The target was Gar1 from Nitrososphaerota, a protein of the H/ACA particles that modify RNA. The chain used may be a single domain of it.

Target sequence: MSKLKRGPVFLGILLHNVGNEAVLKGKAVPRLGVKAYDEELNDVGYVTNIFGPVNSHFVAIKLTTDKKYPQGSKFYIME

The starting binder was a nanobody, a single antibody domain that usually grips its target with three loops, CDR1, CDR2 and CDR3. Both chains are numbered sequentially from the first residue shown.

Starting design: DVQLVESGGGLVQPGGSLRLSCAASGRTSDVGTMGWFRQAPGKEREFVVAITRSGRTKDAVSLEGRFTISRDNAKNTVYLQINSLRPEDTAVYYCASTDWDSDVIAKKDEFFDYWGQGTLVTVSS

Structure prediction before any mutation:
């Protein structure tokens, strides 16, 4: 019987940026406003939108960091 | 509750080695990733190294591989081998644990839920 929390949950991968927002191909369905993290668990911003088809959704993150991420970068939320 | 108890600190000469231990007790099923931080006098606490339940490790690049962590899950204990000690390694070393485990290894204090009281390592100058 495990008592461990889930911790970092894979949110999606970076497709491209639109201004200061990163648009991800989504895996998890987050709540709006939750913090988003990179693979090193650095705070990169927060979720602003979830859109697209139910079976193929996208997630927008407003970036609050100056760090640039290449296409395919993985992002996470904490649960 | 989870308790973490460090041991093995002490006074060592430059170039020496030291092995620290951290034993977890209590609700050890809540213990995920374990690691070490340190705090030198007048400085902020900094990440040293961490190890997951499966044995995956990540260390601070600035430590140049001188710090090696290992884990014995049956004993709920982690060990920190510190080699080629330098005066700048003088610090209180803290054991810490998350209440989650993941291939993504946390390096910031805010993600660690349980903390030991620390063990002092002094490297003579």
């Amino acid at each position: 019987m495990s008592k461990l929390k889930r911790g970092p949950v894979f949110l999606g991968i970076l497709l491209h940026n639109v201004g200061n927002e990163a648009v991800l191909k989504g895996k998890a369905v987050p709540r709006l406003g939750v913090k988003a993290y990179d693979e090193e668990l650095n705070d990169v911003g927060y979720v602003t939108n979830i859109f697209g088809p139910v079976n193929s959704h996208f997630v927008a993150i407003k970036l609050t960091t100056d760090k640039k991420y290449p296409q395919g970068s993985k992002f996470y939320i904490m649960e | 509750d989870v308790q973490l108890v460090e041991s093995g600190g002490g006074l060592v000469q430059p170039g020496g080695s030291l092995r620290l231990s951290c034993a977890a007790s209590g609700r050890t099923s809540d213990v995920g990733t374990m690691g070490w931080f340190r705090q030198a006098p007048g400085k902020e606490r900094e990440f040293v190294v961490a190890i997951t339940r499966s044995g995956r490790t990540k260390d601070a690049v600035s430590l140049e591989g001188r710090f090696t962590i290992s884990r014995d899950n049956a004993k709920n204990t982690v060990y920190l081998q510190i080699n080629s000690l330098r005066p700048e390694d003088t610090a209180v070393y803290y054991c810490a644990s998350t209440d989650w485990d993941s291939d993504v290894i946390a390096k910031k204090d805010e993600f660690f839920d349980y903390w030991g009281q620390g063990t002092l390592v002094t490297v003579s100058s």

All structures and binding changes here were computed; none was measured.

In the starting model, CDR3 did most of the work. The binder's Trp100 lay against Lys5, Gly7, Pro8 and Met78 of the target, while Val104 and Phe111 covered a largely nonpolar patch that included Pro8, Tyr37, Leu41, Tyr76 and Met78. Asp99 formed a salt bridge with target Lys5, and Lys58 in CDR2 formed one with target Glu40. At the edge, Asp30 in CDR1 packed against Lys3 and Arg53 in CDR2 against Leu4. Each round below tested replacements on the working design, meaning the best design so far.

## Round 1: S29E + D101Y

The S29E + D101Y substitution was predicted to enhance affinity for the target, and both replacements were carried forward. In CDR1, Ser29 had made only slight contact; Glu29 packed against target Ser2 and bonded to it through its backbone. In CDR3, Asp101 had hardly met the target, whereas Tyr101 packed on Leu4, Lys5 and Arg6 and shared a backbone hydrogen bond with Lys5. A likely reason is the larger, aromatic surface of tyrosine, though the two changes were not separated.

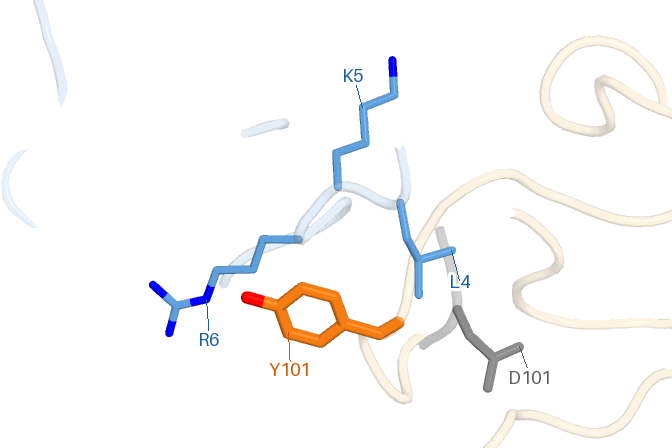
Close-up of D101Y with target residues Leu4, Lys5 and Arg6; the old side chain is gray, the new one orange and the target blue. Dashes in these pictures mark polar contacts in a single prediction; the text goes by what most predictions agree on, which may be fewer bonds.

## Round 2: Y101R + V104D

Set against the working design, the predicted affinity of the Y101R + V104D variant came out far behind, so neither replacement was kept. Arg101 held its backbone bond to Lys5 but no longer packed on it. Asp104 still met Pro8 but lost Val104's contact with Tyr76. Both changes probably hurt: one put positive charge beside the target's Lys5 and Arg6, the other put a charge in a nonpolar patch.

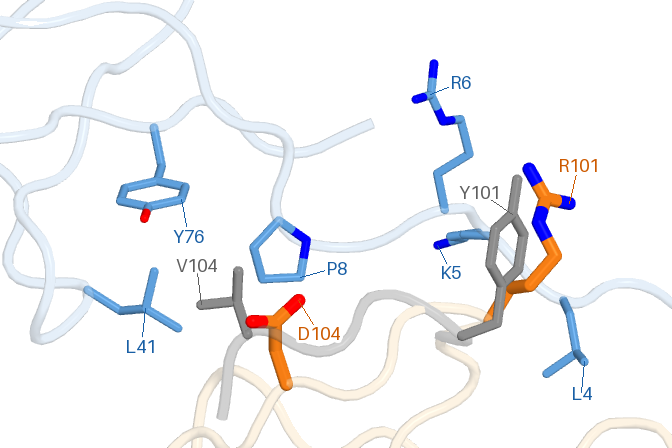
Close-up of Y101R and V104D with target residues Leu4, Lys5, Arg6, Pro8, Leu41 and Tyr76.

## Round 3: W100V + V104L

For W100V + V104L, predicted affinity was greatly diminished versus the working design, which stayed unchanged. Trp100 had spanned Lys5, Gly7, Pro8 and Met78, and Val104 had packed on Pro8 and Tyr76. The variant could not be placed reliably, so its new contacts are unknown. Valine is much smaller than tryptophan, and the leucine next door may not have made up for the lost surface.

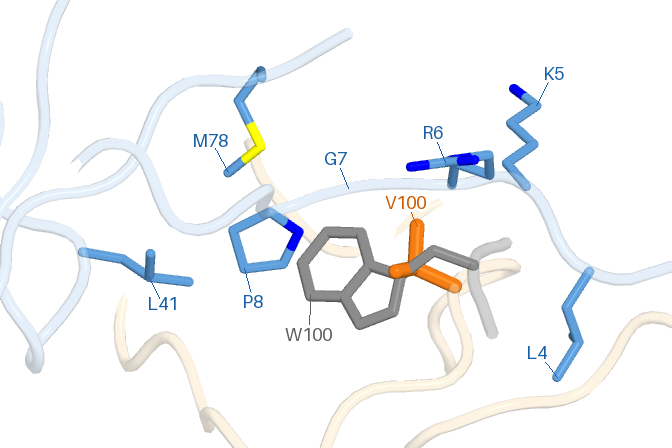
Close-up of W100V with target residues Leu4, Lys5, Arg6, Gly7, Pro8, Leu41 and Met78.

## Round 4: G32L + R53N

Here G32L + R53N lowered predicted binding by a wide margin, and both were dropped. Gly32 in CDR1 had only grazed target Leu4; Arg53 in CDR2 had packed on that same residue. No trustworthy position emerged for either new side chain. Asparagine is shorter than arginine and may have reached Leu4 less well, but the added bulk of Leu32 could equally be to blame.

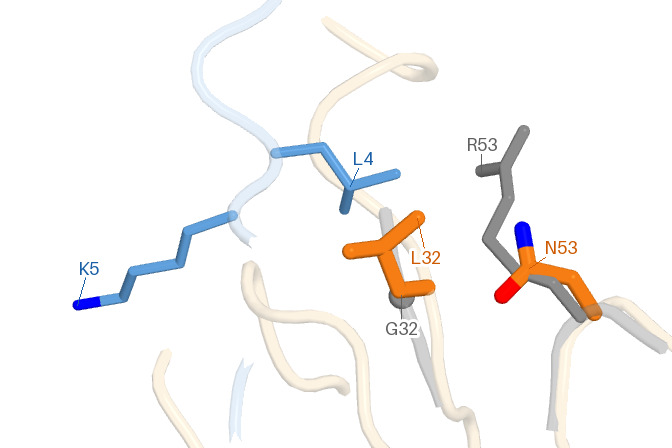
Close-up of R53N and G32L, laid onto the earlier design's pose, with target residues Leu4 and Lys5.

## Round 5: Y101L + A106M

Consider Y101L + A106M. Relative to the working design, the affinity of this binder was predicted to be much lower, and the design was not adopted. Leu101 kept the backbone bond to Lys5 but packed only on Leu4, losing Lys5 and Arg6. Met106, also in CDR3, gained contacts with Pro8, Leu41 and Tyr76, where Ala106 had made little contact. Those gains did not rescue the design, perhaps because leucine lacks tyrosine's aromatic ring.

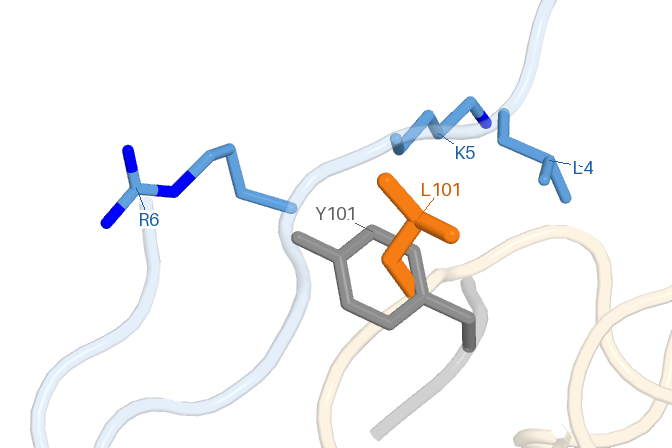
Close-up of Y101L with target residues Leu4, Lys5 and Arg6.

## Round 6: R53K + V104T + F111Y

The R53K + V104T + F111Y substitution was predicted to reduce affinity for the target severely, and the working design stood. The original residues had packed on Leu4 (Arg53), on Pro8 and Tyr76 (Val104), and on Leu41 and Met78 (Phe111). The altered interface was not modelled with confidence. Threonine is more polar than valine and may suit the patch at Pro8 and Tyr76 poorly, but three changes at once leave the cause open.

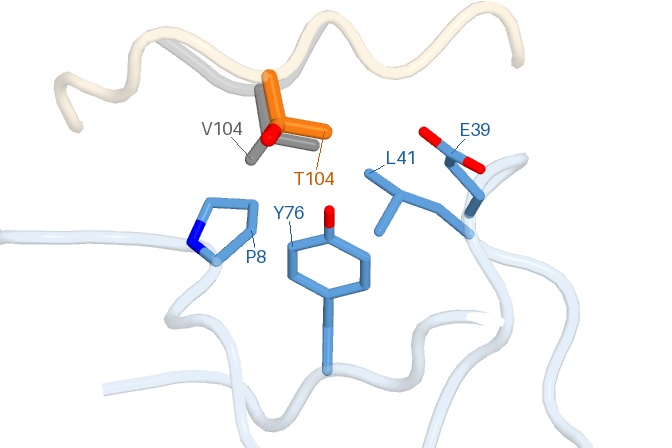
Close-up of V104T, laid onto the earlier design's pose, with target residues Pro8, Glu39, Leu41 and Tyr76.

## Round 7: K58R + Y101K + V104G

Predicted affinity for the K58R + Y101K + V104G variant came out far behind the working design, and all three replacements were set aside. Lys58 had no steady contact in the working design, and Arg58 only brushed Glu39 and Glu40. Lys101 kept its backbone bond to Lys5 but packed on Leu4 alone, and Gly104 lost most of valine's contact. Like charges near Lys5 and Arg6, together with the missing side chain at 104, plausibly explain the drop.

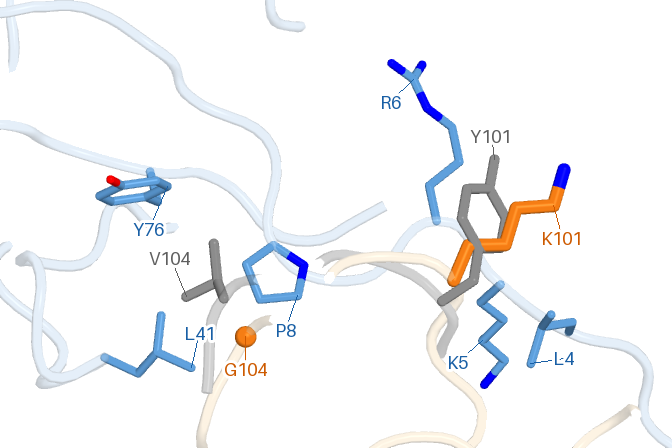
Close-up of Y101K and V104G with target residues Leu4, Lys5, Arg6, Pro8, Leu41 and Tyr76.

## Round 8: V31G + R53L

With V31G + R53L, predicted affinity was again greatly diminished versus the working design, which did not change. Val31 in CDR1 had touched target Leu4 lightly, and Arg53 had packed on it. The model gave no dependable placement for the variant. Leucine is nonpolar and might have been expected to suit Leu4, so the contacts do not explain the size of this loss.

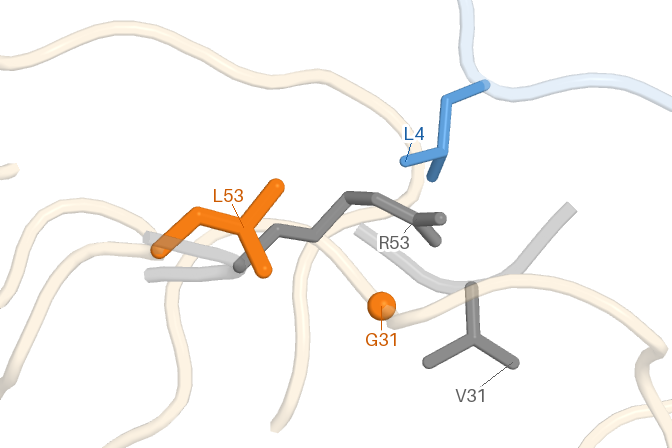
Close-up of R53L and V31G with target residue Leu4.

## Round 9: W100D + A106V + F111W

Here W100D + A106V + F111W lowered predicted binding sharply, and none of the three was retained. Trp100 and Phe111 had both packed on Met78, with Trp100 also covering Lys5, Gly7 and Pro8. Where the new side chains would settle remained uncertain. Exchanging a broad aromatic residue for a small, charged one probably cost much of that packing, though the other two changes may have contributed.

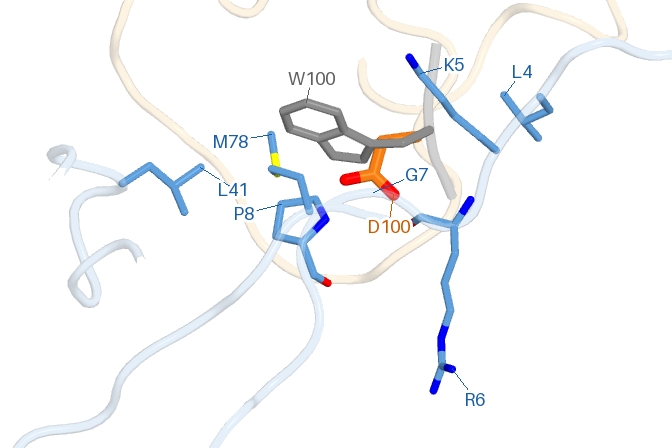
Close-up of W100D, laid onto the earlier design's pose, with target residues Leu4, Lys5, Arg6, Gly7, Pro8, Leu41 and Met78.

## Round 10: S102K + F111L

Consider S102K + F111L. Relative to the working design, this binder's predicted affinity was far lower, and it was rejected. Ser102 in CDR3 had packed on Gly7 and Pro8, shared a backbone bond with Arg6, and bonded through its side chain to Pro8's backbone. The variant's contacts could not be resolved. Lysine is longer than serine and charged, so it may not have fitted that close contact; Leu111 also gave up an aromatic ring.

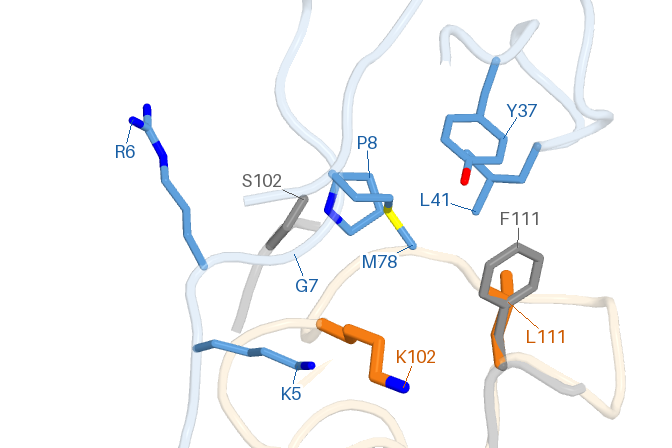
Close-up of S102K and F111L, laid onto the earlier design's pose, with target residues Lys5, Arg6, Gly7, Pro8, Tyr37, Leu41 and Met78.

## Round 11: T52S + K107R + F111Y

The T52S + K107R + F111Y substitution was predicted to enhance affinity for the target, and all three replacements joined the working design. Tyr111 kept Phe111's packing on Leu41 and Met78 and added a side-chain hydrogen bond to Leu41's backbone. Arg107 formed a salt bridge with Glu40, which Lys107 had scarcely touched, and Lys58 now paired with Glu40 too. Residue 52, in CDR2, had no steady contact before or after. The new polar and charged contacts are the likeliest source of the gain, but their shares are unknown.

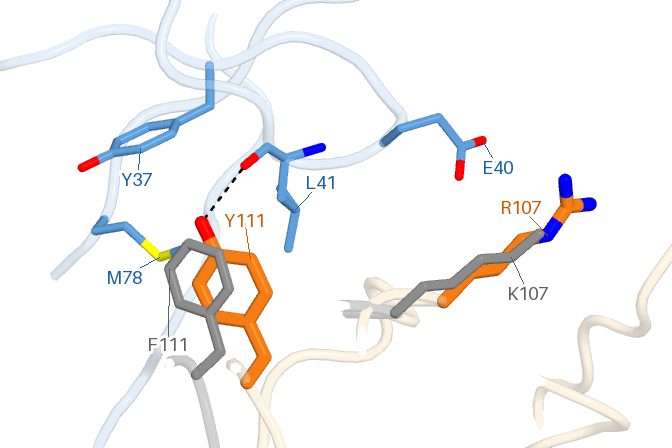
Close-up of F111Y and K107R with target residues Tyr37, Glu40, Leu41 and Met78.

## Round 12: E29S + Y111F

Against the new working design, the E29S + Y111F variant came out behind in predicted affinity, so Glu29 and Tyr111 stayed. Ser29 kept the backbone bond to target Ser2 but lost the packing there. Phe111 still packed on Leu41 and Met78 but, having no hydroxyl, lost the hydrogen bond to Leu41's backbone. Either loss could account for the result.

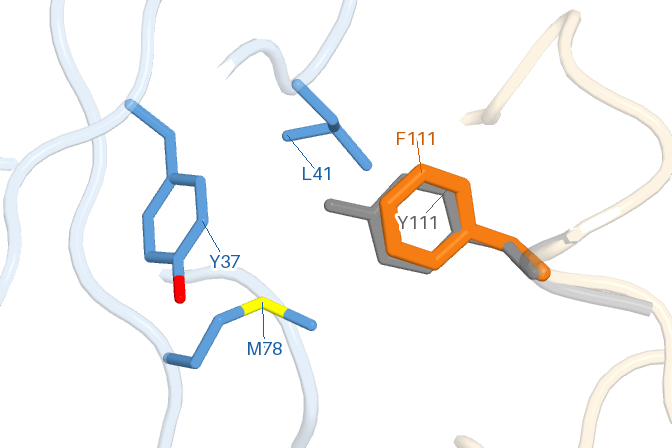
Close-up of Y111F with target residues Tyr37, Leu41 and Met78.

## Round 13: T33S + F112Y

For T33S + F112Y, predicted affinity improved over the working design, and both replacements were carried forward. Neither Thr33 in CDR1 nor Phe112 in CDR3 had a steady contact with the target, and their successors had none either. The one recorded gain was elsewhere, where Trp100 again packed on Lys5. The contacts therefore do not show clearly why this pair helped.

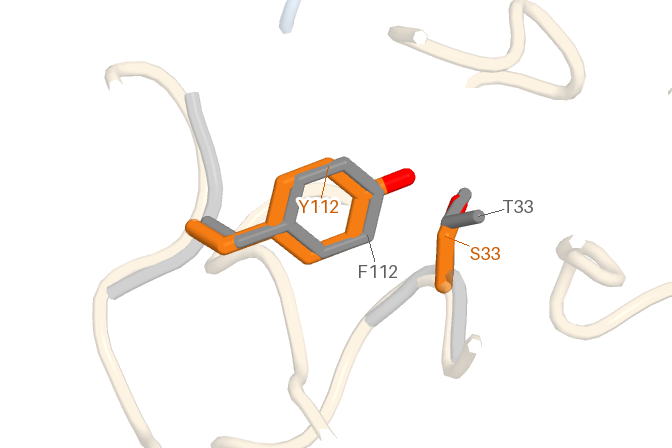
Close-up of T33S and F112Y, with no target residue near enough to be drawn.

## Round 14: K58F + S102K + R107L

Here K58F + S102K + R107L lowered predicted binding drastically, and the working design was left alone. Lys58 and Arg107 had both formed salt bridges with Glu40, while Ser102 had sat closely against Gly7 and Pro8. No reliable picture of the altered interface was obtained. Phenylalanine and leucine carry no charge, so neither could pair with Glu40, a probable part of the loss.

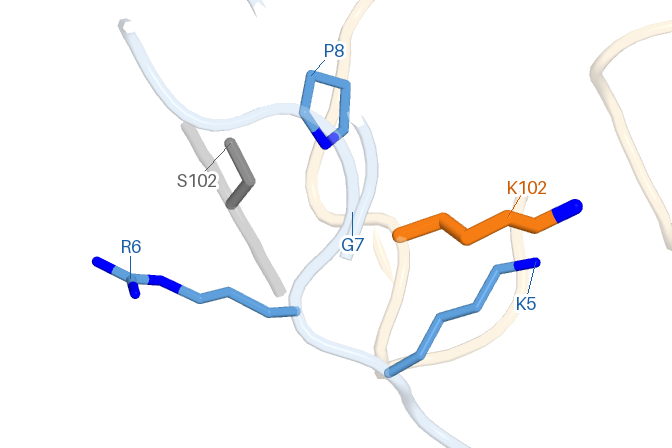
Close-up of S102K, laid onto the earlier design's pose, with target residues Lys5, Arg6, Gly7 and Pro8.

## Round 15: R27P + A106L

Consider R27P + A106L. Relative to the working design, the affinity of this binder was predicted to be much lower, and both changes were discarded. Arg27 in CDR1 had bonded through its side chain to the backbone of target Met1; Ala106 had only skimmed Leu41. The variant's placement was too uncertain to read. Proline cannot supply arginine's side-chain hydrogen bond, but the extra bulk of Leu106 may also have mattered.

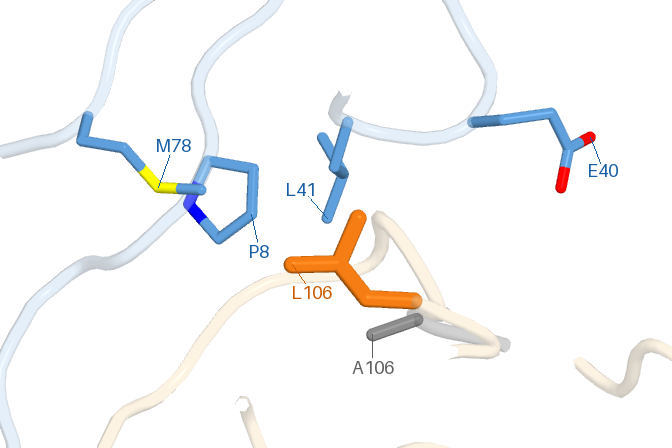
Close-up of A106L, laid onto the earlier design's pose, with target residues Pro8, Glu40, Leu41 and Met78.

## Round 16: D30Y + Y101F

The D30Y + Y101F substitution was predicted to reduce affinity for the target, and neither replacement was kept. Tyr30 packed on Ser2, Lys3 and Leu4 but lost Asp30's hydrogen bonds to Ser2 and to Lys3's backbone. Contacts from Arg27 to Met1 and from Glu29 to Ser2 vanished as well. Phe101 kept all of Tyr101's listed contacts, so the lost polar contacts in CDR1 are the likelier cause.

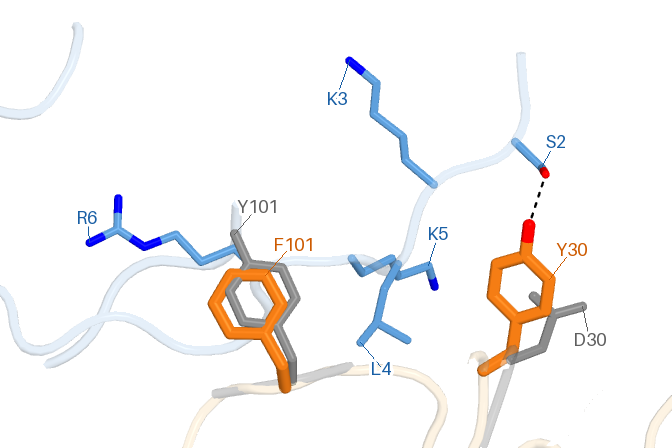
Close-up of Y101F and D30Y with target residues Ser2, Lys3, Leu4, Lys5 and Arg6.

## Round 17: W100D + V104T

Predicted affinity for the W100D + V104T variant came out far behind the working design, which was kept. Trp100 had packed on Lys5, Gly7, Pro8 and Leu41, and Val104 on Pro8 and Tyr76. The new side chains could not be located with confidence. Both replacements were more polar than the residues they displaced, which probably suited this largely nonpolar surface badly.

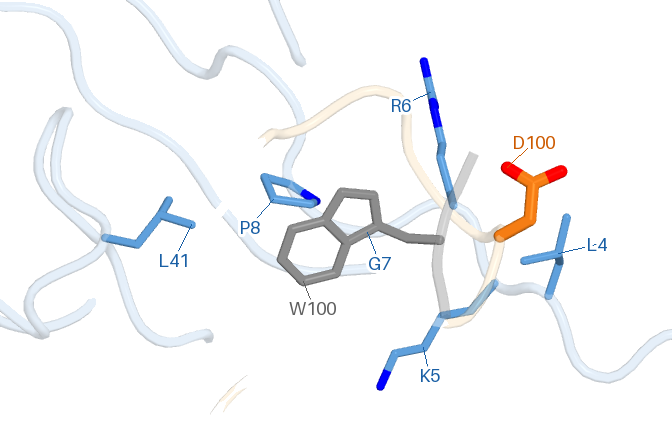
Close-up of W100D, laid onto the earlier design's pose, with target residues Leu4, Lys5, Arg6, Gly7, Pro8 and Leu41.

## Round 18: Y101Q + Y111F

For Y101Q + Y111F, predicted affinity was diminished versus the working design, and both tyrosines stayed. Gln101 kept the backbone bond to Lys5 but packed only on Leu4. Phe111 again lost the hydrogen bond to Leu41's backbone, although binder Lys108 gained one to the same residue. The loss of tyrosine's aromatic ring at 101 and of its hydroxyl at 111 probably both counted.

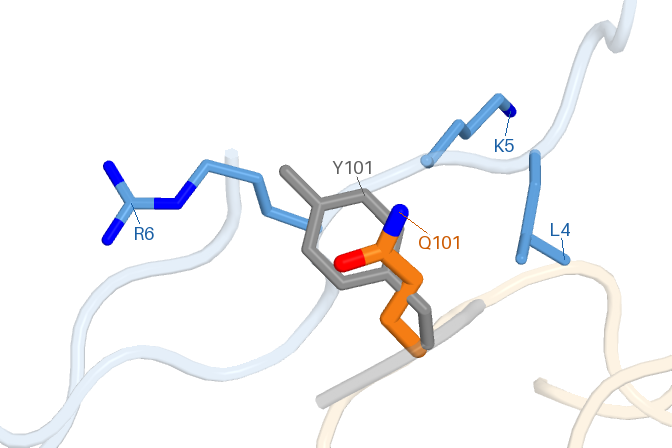
Close-up of Y101Q with target residues Leu4, Lys5 and Arg6.

## The final design

The best design was the one reached in round 13, which combined S29E, T33S, T52S, D101Y, K107R, F111Y and F112Y. Its predicted affinity was far better than that of the starting design.

Final design: DVQLVESGGGLVQPGGSLRLSCAASGRTEDVGSMGWFRQAPGKEREFVVAISRSGRTKDAVSLEGRFTISRDNAKNTVYLQINSLRPEDTAVYYCASTDWYSDVIARKDEYYDYWGQGTLVTVSS

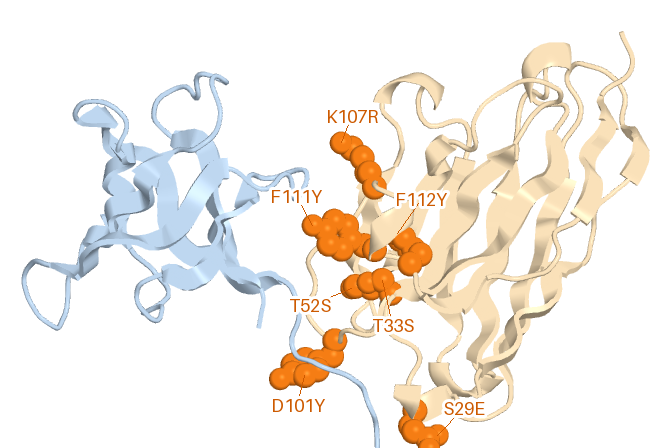
The whole final complex, with the target in pale blue, the binder in pale orange and the side chains that differ from the start shown as orange spheres.

## What this target wants from a binder

The predictions favor a CDR3 that covers the target's nonpolar patch and meets the charges around it. Position 100 wants a broad aromatic residue: valine and aspartate both accompanied large losses. Position 104 favors valine, since aspartate, leucine, threonine and glycine all fell far short, always alongside other changes. Position 111 wants an aromatic ring to pack on Leu41 and Met78, preferably tyrosine for its added hydrogen bond, though tyrosine succeeded in one combination and failed in another.

Tyrosine was the best residue tried at 101. Arginine, lysine, leucine and glutamine all lost packing there; phenylalanine did not, so its verdict is less clear. Positive charge beside target Lys5 and Arg6 is best avoided, while Asp99, never varied, pairs with Lys5. Position 102 appears to want a small residue, as lysine failed there twice in company.

Target Glu40 calls for basic partners, supplied by Lys58 and Arg107. In CDR1, Arg27, Glu29 and Asp30 make polar contacts with the target's first three residues and are worth keeping. Arg53 is the safest choice over Leu4, although its replacements were never tested alone. Larger residues at 106 are a risk, even when they appear to add contacts. Finally, the gain from T33S + F112Y is a reminder that positions away from the interface can matter for reasons the contacts do not reveal.